# Antibody variants against a bacterial BolA family transcriptional regulator

The binder covered a mostly helical surface of a bacterial BolA family transcriptional regulator, with short stretches of loop and strand at its margins. The patch mixed charged arginines and glutamates with hydrophobic side chains. All structures and outcomes described here came from computational prediction, and none was measured at the bench.

Target sequence: METKLREAFQPTRLVIENVSGRHAGHASSPGTGESHFNALVVSEHFQGKSRVLRHRMVYEVLAEEIAGPIHALSLTLLAPGED

Starting antibody Fv: VH: QVQLQQSGPGLVKPSGTLSLTCAVSGAFIEPGDFISWVRQSPGRGLEWIGGIDFFGETLYSPSLKSRVTMSVDQPKNQFSLHLTSVTAADTAVYYCAREEFGKAYWGQGTLVTVSS VL: DIQLTQSPSSLSVSVGDRVTITCRASQAISGLLAWYQQKPGKAPKLLLYAASYRASGVPSRFSGSGSGTDFTLTISSLQPEDFATYYCQHYYSYSFFGGGTKVEIK

Predicted complex (target, then binder):
């Protein structure tokens, strides 16, 4: 996840937090539970882009992870100066 | 279980306003969630109308932009569609849909008939 | 605006056939292309997203490929439950659907 976001967006800030364990029983073995991640990405690539387009740009980059273990991804996607 | 429940009148008079609501249950709406409205009429396939996110940012189909508005009622997790100046050409099944991280959830569909 | 042209508009095929449906964009687009299956009286069902990734629970006989302007949905061996209408959708800034491809029993 992190490597793909750095390569695609060259972020000035990148924070990824695995939050699956904050709710009892939310993190589990493959195929039986949810994995939850929060990600903050600050990138010039988001300048002038709507929120929905920023999300679509990230979903395309992370398409493989979406097809795999990640069940929930909460994104905060900002241009520089918006944080 | 995520569910999208549609409501609104199925009959609208010509030149009137079509108004539909989509209520999301089974999950909290996250920042960045985007609810789309799509319609399907007999002689036309699927047509994207537009969409709105949790903060109220909209994106409308260019062909419908002048007649469409959308809104969100955040406390109720409800998303609304308004289409003004309707004609018989707006008769269709209307769907709301939520794209969520490689998944899609669709409402049950609402047939809206524009008739005198 | 981006237009999506699906071809063919309809197919008459038999169980076991390999089915190929194309979606051509009027200009180059990113890989933000989805494929939907729709049966009469039902909401569309997501099959593929990001051109080639199967949605959860979608059988492996469904595959997608393409980039730029040309995208393809392939059903490697058609099953009885696969008779349906198929739509492509581009969703980069605005969203657009192709005109659909009806797959019917021969």
């Amino acid at each position: 996840m992190e490597t793909k976001l750095r390569e695609a967006f060259q972020p000035t800030r990148l924070v990824i937090e695995n939050v699956s364990g904050r709710h009892a029983g939310h993190a589990s073995s493959p195929g039986t539970g949810e994995s939850h991640f929060n990600a903050l990405v600050v990138s010039e690539h988001f300048q002038g882009k709507s929120r929905v387009l920023r999300h679509r740009m990230v979903y395309e980059v992370l398409a493989e992870e979406i097809a795999g273990p990640i069940h929930a991804l909460s994104l905060t996607l900002l241009a520089p100066g918006e944080d | 279980q995520v569910q999208l429940q549609q409501s609104g009148p199925g009959l609208v008079k010509p030149s009137g306003t079509l108004s539909l609501t989509c209520a999301v249950s089974g999950a909290f709406i996250e920042p960045g969630d985007f609810i789309s409205w799509v319609r399907q009429s007999p002689g036309r396939g699927l047509e994207w109308i537009g969409g709105i996110d949790f903060f109220g940012e909209t994106l409308y189909s260019p062909s419908l932009k002048s007649r469409v508005t959308m809104s969100v009622d955040q406390p109720k997790n409800q998303f609304s569609l308004h289409l003004t100046s309707v004609t018989a050409a707006d008769t269709a099944v209307y769907y709301c849909a939520r794209e969520e991280f490689g998944k899609a959830y669709w409402g049950q569909g609402t047939l809206v008939t524009v008739s005198s | 605006d981006i237009q999506l042209t699906q071809s063919p508009s309809s197919l008459s095929v038999s169980v076991g056939d390999r089915v190929t449906i194309t979606c051509r964009a009027s200009q180059a687009i990113s890989g933000l292309l989805a494929w939907y299956q729709q049966k009469p009286g039902k909401a569309p069902k997501l099959l593929l997203y990001a051109a080639s990734y199967r949605a959860s629970g979608v059988p492996s006989r469904f595959s997608g490929s393409g980039s730029g302007t040309d995208f393809t949905l392939t059903i490697s061996s058609l099953q009885p439950e696969d008779f349906a209408t198929y739509y492509c959708q581009h969703y980069y800034s605005y969203s657009f659907f192709g005109g659909g491809t009806k797959v019917e029993i021969k």

Numbering runs sequentially along each chain, without an antibody numbering scheme. Each design added mutations to the working design, meaning the best one up to that point, and was compared with it.

## Design 1

The light chain received asparagine in place of Gly31 (CDR-L1) and phenylalanine in place of Tyr92 (CDR-L3). The glycine had a backbone hydrogen bond with target Glu60, and the tyrosine rested against target Leu53.

Predicted binding was reduced. Both new residues only grazed those partners, and light-chain Leu32 lost its packing with target Arg56. New hydrogen bonds, from light-chain Ser30 to target Glu60 and light-chain Tyr94 to target Arg56, apparently did not compensate.

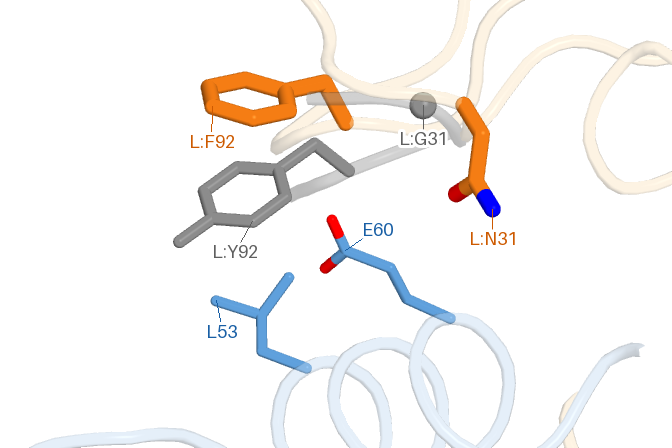
Light-chain Asn31 and Phe92 with target Leu53 and Glu60, showing old side chains in gray, new ones in orange and target residues in blue. Only one of the repeated predictions is pictured each time, with dashes for its possible hydrogen bonds; the text goes by what most predictions agree on, which may be fewer bonds.

## Design 2

Tryptophan went in place of both heavy-chain Phe55 (CDR-H2), which lay against target Arg51, and light-chain Gly31, the backbone partner of target Glu60.

Computed binding went down sharply, and the complex could not be modelled with confidence. Either large indole ring may have crowded its site.

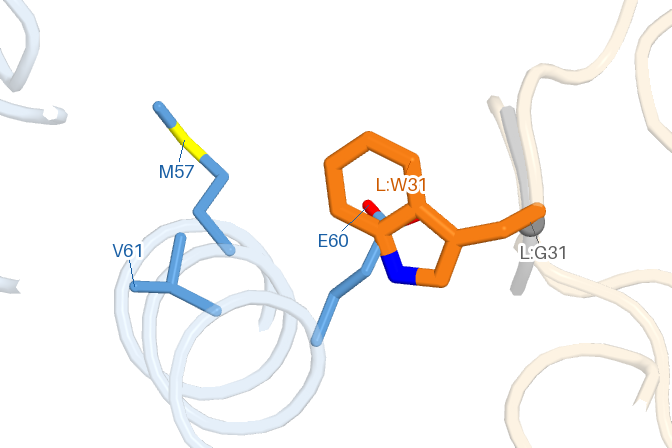
Tryptophan in place of light-chain Gly31, overlaid on the earlier pose near target Met57, Glu60 and Val61.

## Design 3

The heavy chain took glutamate in place of Leu59 (CDR-H2) and leucine in place of Phe101 (CDR-H3). Leu59 had brushed target Val52, while Phe101 nestled against target Tyr59, Ile66 and Leu73.

This design underperformed badly in silico, yielding no reliable binding mode. Leucine may have filled the hydrophobic patch less well than a ring, or the added charge may have suited the valine poorly.

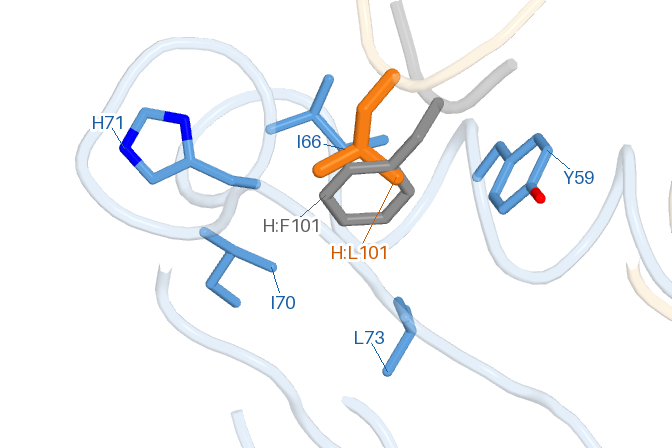
Leucine in place of heavy-chain Phe101, overlaid on the earlier pose near target Tyr59, Ile66 and Leu73.

## Design 4

Light-chain CDR-L1 carried tyrosine in place of Ser30 and histidine in place of Leu32. The serine had skimmed target Glu60, and the leucine lay against target Arg56 and Glu60.

The modelled interface deteriorated severely, leaving the antibody's placement uncertain. Charged side chains have nonpolar stems, which polar histidine may have covered less well than leucine, although the tyrosine could also have contributed.

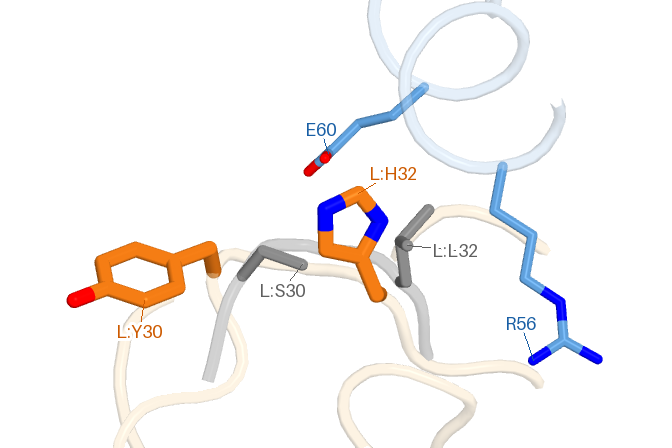
Light-chain Tyr30 and His32, overlaid on the earlier pose beside target Arg56 and Glu60.

## Design 5

The mutations were histidine in place of heavy-chain Glu57 (CDR-H2) and glutamine in place of light-chain Tyr49 (framework). The glutamate had contacted target Ser50 and held target Arg51 through a salt bridge and a hydrogen bond to its backbone. The tyrosine lightly touched target Ala63, Ile66 and Ala67.

Predicted binding was greatly reduced, and no dependable arrangement emerged. Losing the negative charge facing the arginine was a plausible cause.

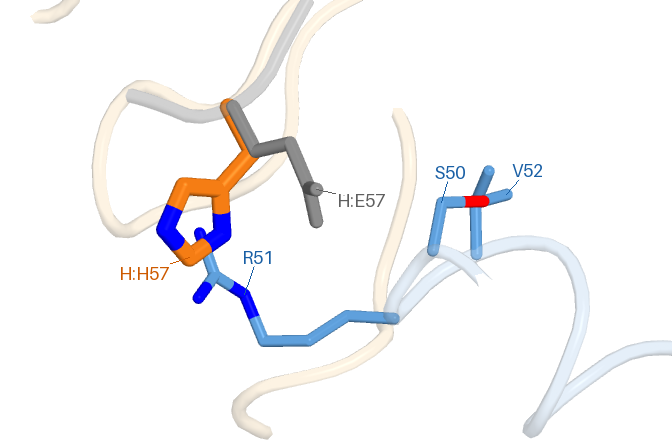
Histidine in place of heavy-chain Glu57, overlaid on the earlier pose with target Ser50, Arg51 and Val52.

## Design 6

Tyrosine in place of heavy-chain Gly102 (CDR-H3) accompanied asparagine in place of light-chain Leu32. The glycine had scarcely reached target Ile66, whereas the leucine leaned on target Arg56 and Glu60.

Computed binding fell steeply, and the pose was too uncertain to read. Asparagine may have given up useful nonpolar packing, or the rigid tyrosine ring may have fitted poorly.

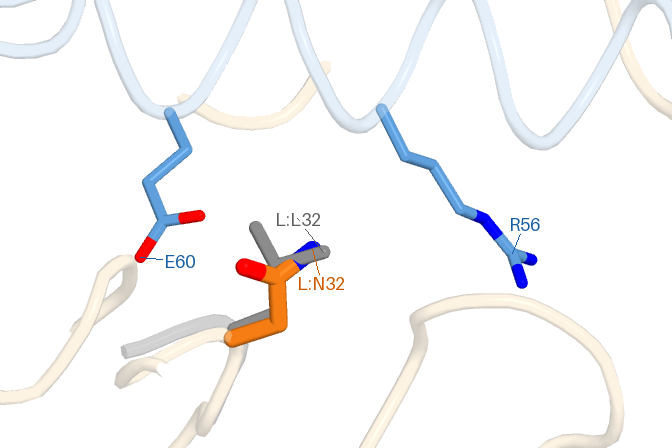
Asparagine in place of light-chain Leu32, overlaid on the earlier pose with target Arg56 and Glu60.

## Design 7

The light chain received alanine in place of Ile29 (CDR-L1), which had no consistent target contact, and glutamate in place of Ser93 (CDR-L3), which had a backbone hydrogen bond with target Arg56.

The pair outperformed the starting antibody in silico, and both mutations entered the working design. Light-chain Glu93 now packed against target Leu53, presumably helped by its longer side chain. The alanine still made no consistent contact, so any effect it had was probably indirect.

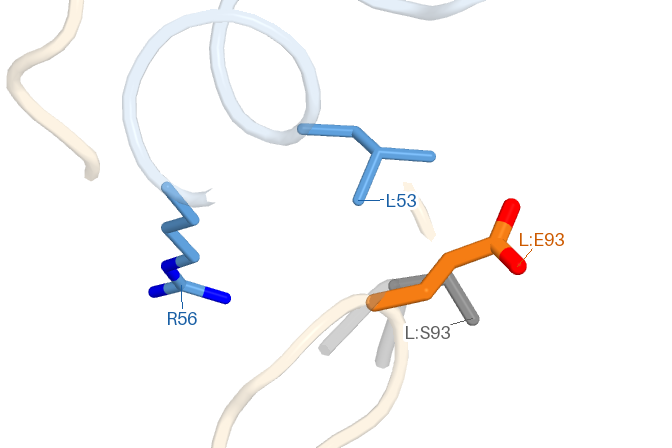
Glutamate in place of light-chain Ser93, with target Leu53 and Arg56.

## Design 8

Light-chain CDR-L3 took glycine in place of Tyr92 and aspartate in place of Glu93. Both old residues touched target Leu53 in the working design, and the tyrosine also met target Met57 and had a backbone hydrogen bond with target Arg56.

A large drop in computed binding followed. Glycine kept the hydrogen bond but lost the packing, while aspartate still reached the leucine. Removal of the ring seemed the likelier cause, perhaps compounded by a more flexible loop.

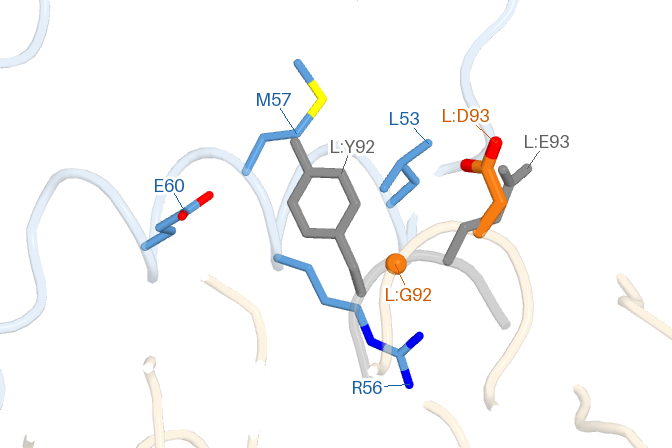
Light-chain Gly92 and Asp93 with target Leu53, Arg56, Met57 and Glu60.

## Design 9

This light chain had phenylalanine in place of Leu32 and proline in place of Ala50 (CDR-L2). The leucine had covered target Arg56 and Glu60, and the alanine just reached target Ala63.

Predicted binding was essentially unchanged, so neither mutation was kept. The pose shifted, with phenylalanine extending to target Met57 and proline meeting target Tyr59, Glu60, Ala63 and Ile66. Light-chain Phe32 and Tyr91 gained hydrogen bonds to target Glu60, but light-chain Gly31 and Tyr92 lost their backbone hydrogen bonds. Gains and losses may have cancelled.

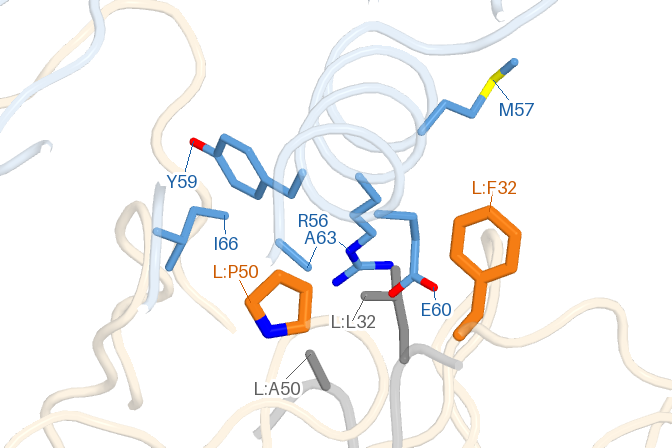
Light-chain Phe32 and Pro50 with target Arg56, Met57, Tyr59, Glu60, Ala63 and Ile66.

## Design 10

Leucine went in place of heavy-chain Gly32 (CDR-H1), which grazed target Val52 and His55. Arginine went in place of light-chain Tyr53 (CDR-L2), which lay across target Ala63, Glu64 and Ala67.

The modelled interface deteriorated. Leucine packed against target His55, but arginine no longer covered target Ala67 and formed no salt bridge with Glu64. A flat ring may have suited this stretch of helix better, though the leucine's effect could not be separated.

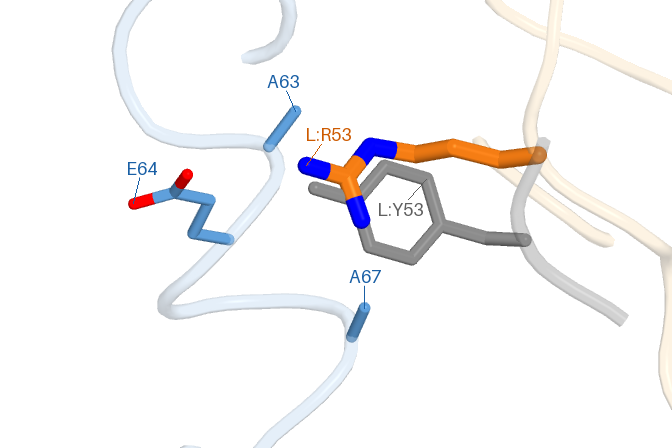
Arginine in place of light-chain Tyr53, with target Ala63, Glu64 and Ala67.

## Design 11

Leucine in place of heavy-chain Asp53 (CDR-H2) came with glutamine in place of light-chain Tyr91 (CDR-L3). The aspartate had formed a salt bridge with target Arg51, and the tyrosine a backbone hydrogen bond with target Arg56.

In silico, the design underperformed by a wide margin. Both interactions disappeared, as leucine settled against target Val52 and glutamine hardly touched Arg56. Heavy-chain Phe55 and Glu57 and light-chain Glu93 also lost packing, suggesting a broad loosening, although light-chain Ser95 gained a hydrogen bond to target Arg56.

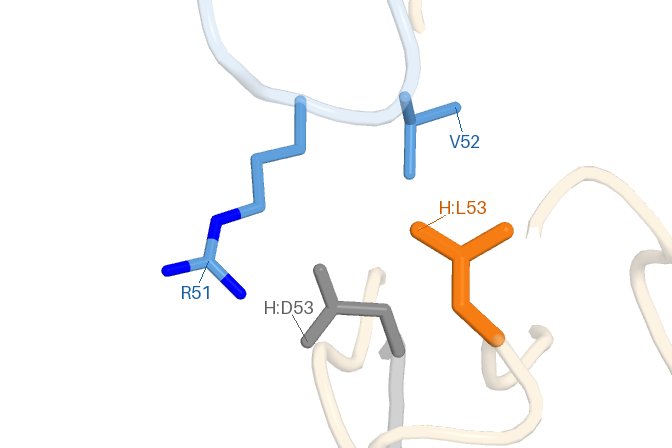
Leucine in place of heavy-chain Asp53, with target Arg51 and Val52.

## Design 12

The mutations were valine in place of heavy-chain Phe101 and aspartate in place of light-chain Glu93. The phenylalanine had contacted target Tyr59, Ala63 and Ile66, and the glutamate target Leu53.

Computed binding went down. Valine retained target Tyr59 and Ile66 but missed Ala63, while aspartate kept its packing and added a backbone hydrogen bond with target Arg56. Poorer filling of the hydrophobic patch was the likelier explanation.

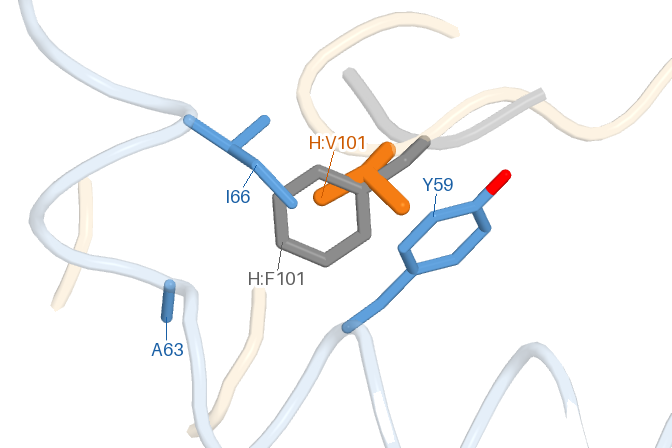
Valine in place of heavy-chain Phe101, with target Tyr59, Ala63 and Ile66.

## Design 13

Serine stood in place of heavy-chain Asp53, the salt-bridge partner of target Arg51, and threonine in place of light-chain Leu32, which rested on target Arg56 and Glu60.

Predicted binding was much reduced, with no trustworthy placement on the target. Serine could not supply the charge, and threonine offered less nonpolar surface, so either may have been responsible.

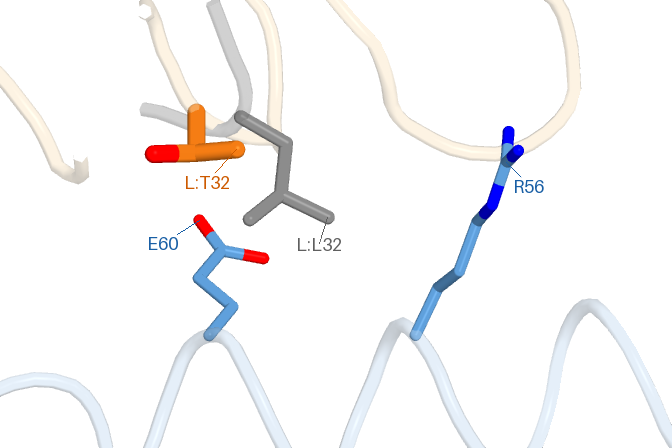
Threonine in place of light-chain Leu32, with target Arg56 and Glu60.

## Design 14

The heavy chain carried tryptophan in place of Pro31 (CDR-H1) and glutamine in place of Asp53. The proline had brushed target Arg51 and His55, and the aspartate paired with that arginine.

The modelled interface deteriorated greatly, and its geometry remained unresolved. Neutral glutamine could not preserve the salt bridge, and exchanging proline for tryptophan may also have disturbed the neighboring loop.

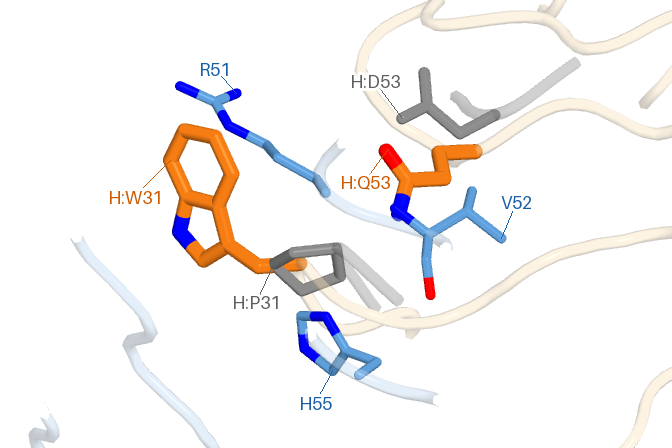
Heavy-chain Trp31 and Gln53 with target Arg51, Val52 and His55.

## Design 15

Threonine in place of heavy-chain Glu57 was combined with isoleucine in place of light-chain Gly31. The glutamate had engaged target Ser50 and Arg51, and the glycine had its backbone hydrogen bond with target Glu60.

Computed binding dropped heavily, and no convincing complex formed in the prediction. Threonine lacked glutamate's reach and charge, while branched isoleucine may have strained CDR-L1.

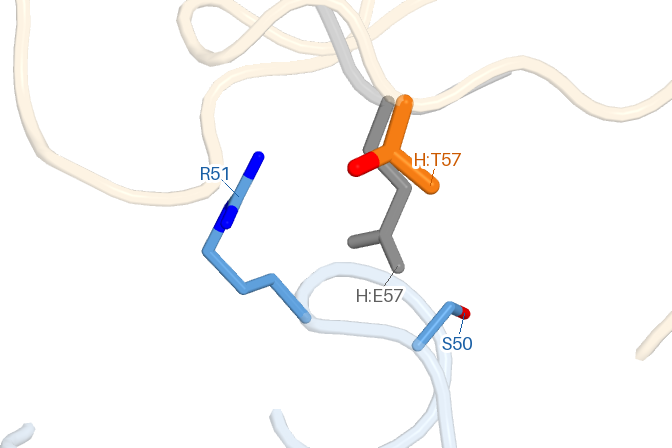
Threonine in place of heavy-chain Glu57, overlaid on the earlier pose with target Ser50 and Arg51.

## Design 16

Methionine went in place of heavy-chain Leu59, which skimmed target Ser50 and Val52. Phenylalanine went in place of light-chain Tyr92, which contacted target Leu53, Arg56 and Met57.

Predicted binding stayed about the same, and the working design was retained. Methionine packed against target Val52, and phenylalanine kept the tyrosine's contacts while adding packing with target Arg56. Light-chain Tyr91 lost its hydrogen bond to that arginine. In this setting, the hydroxyl at light-chain position 92 appeared dispensable.

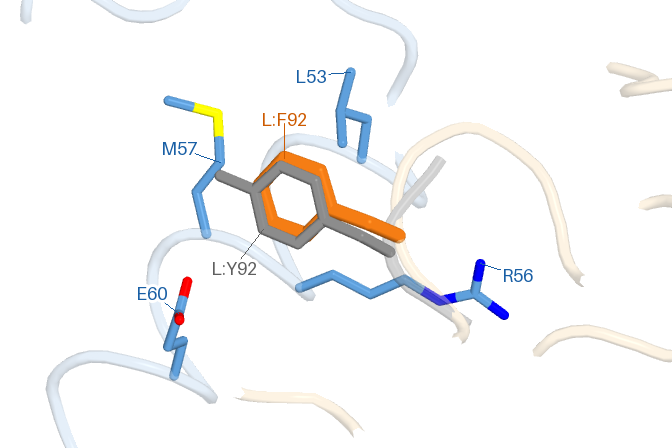
Phenylalanine in place of light-chain Tyr92, with target Leu53, Arg56, Met57 and Glu60.

## Design 17

Leucine in place of heavy-chain Gly102 accompanied asparagine in place of light-chain Gly31. The former glycine had no consistent target contact in the working design, and the latter had a backbone hydrogen bond with target Glu60.

Predicted binding was improved, and both mutations were kept. Leucine packed against target Arg56 and Tyr59, asparagine preserved the hydrogen bond, and heavy-chain Phe101 exchanged target Ala63 for Leu73. The leucine may have filled unused space, but neither mutation was tested alone.

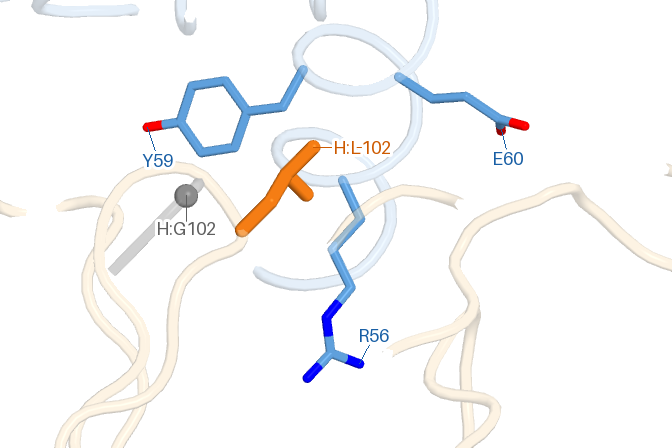
Leucine in place of heavy-chain Gly102 near target Arg56, Tyr59 and Glu60, with the earlier binder overlaid on the variant's pose.

## The resulting antibody

Design 17 was the best overall: VH: QVQLQQSGPGLVKPSGTLSLTCAVSGAFIEPGDFISWVRQSPGRGLEWIGGIDFFGETLYSPSLKSRVTMSVDQPKNQFSLHLTSVTAADTAVYYCAREEFLKAYWGQGTLVTVSS VL: DIQLTQSPSSLSVSVGDRVTITCRASQAASNLLAWYQQKPGKAPKLLLYAASYRASGVPSRFSGSGSGTDFTLTISSLQPEDFATYYCQHYYEYSFFGGGTKVEIK

It carried heavy-chain Leu102 and light-chain Ala29, Asn31 and Glu93. It far outperformed the starting antibody in silico, although its interface was predicted with only moderate confidence.

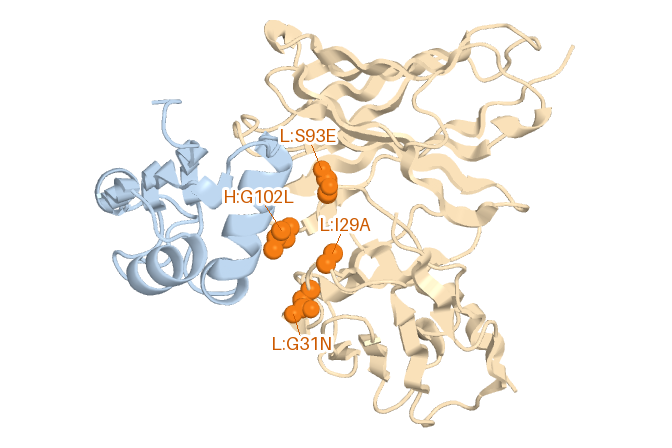
The whole final complex, with the target pale blue, the binder pale orange and side chains differing from the start as orange spheres.

## What the predictions favored

At target Arg51, the predictions favored two acidic partners, heavy-chain Asp53 and Glu57, with Phe55 alongside. Every design that replaced either acid fared far worse, though each carried a second mutation. Target Arg56 ended with a salt bridge to heavy-chain Glu99, backbone hydrogen bonds with light-chain residues 91 to 93, and nonpolar cover from light-chain Leu32 and heavy-chain Leu102.

Aromatic rings were favored at heavy-chain 101, against target Tyr59, Ile66 and Leu73; at light-chain 92, against target Leu53 and Met57; and at light-chain 53, across target Ala63, Glu64 and Ala67. Light-chain Glu93 added further packing against target Leu53.

As far as paired mutations could show, the changes to avoid were neutralizing the two CDR-H2 acids, removing those rings, putting a polar residue at light-chain 32, and putting a bulky hydrophobic one at light-chain 31. Extra packing brought no predicted benefit in designs that also gave up existing hydrogen bonds and ring contacts or shifted the pose.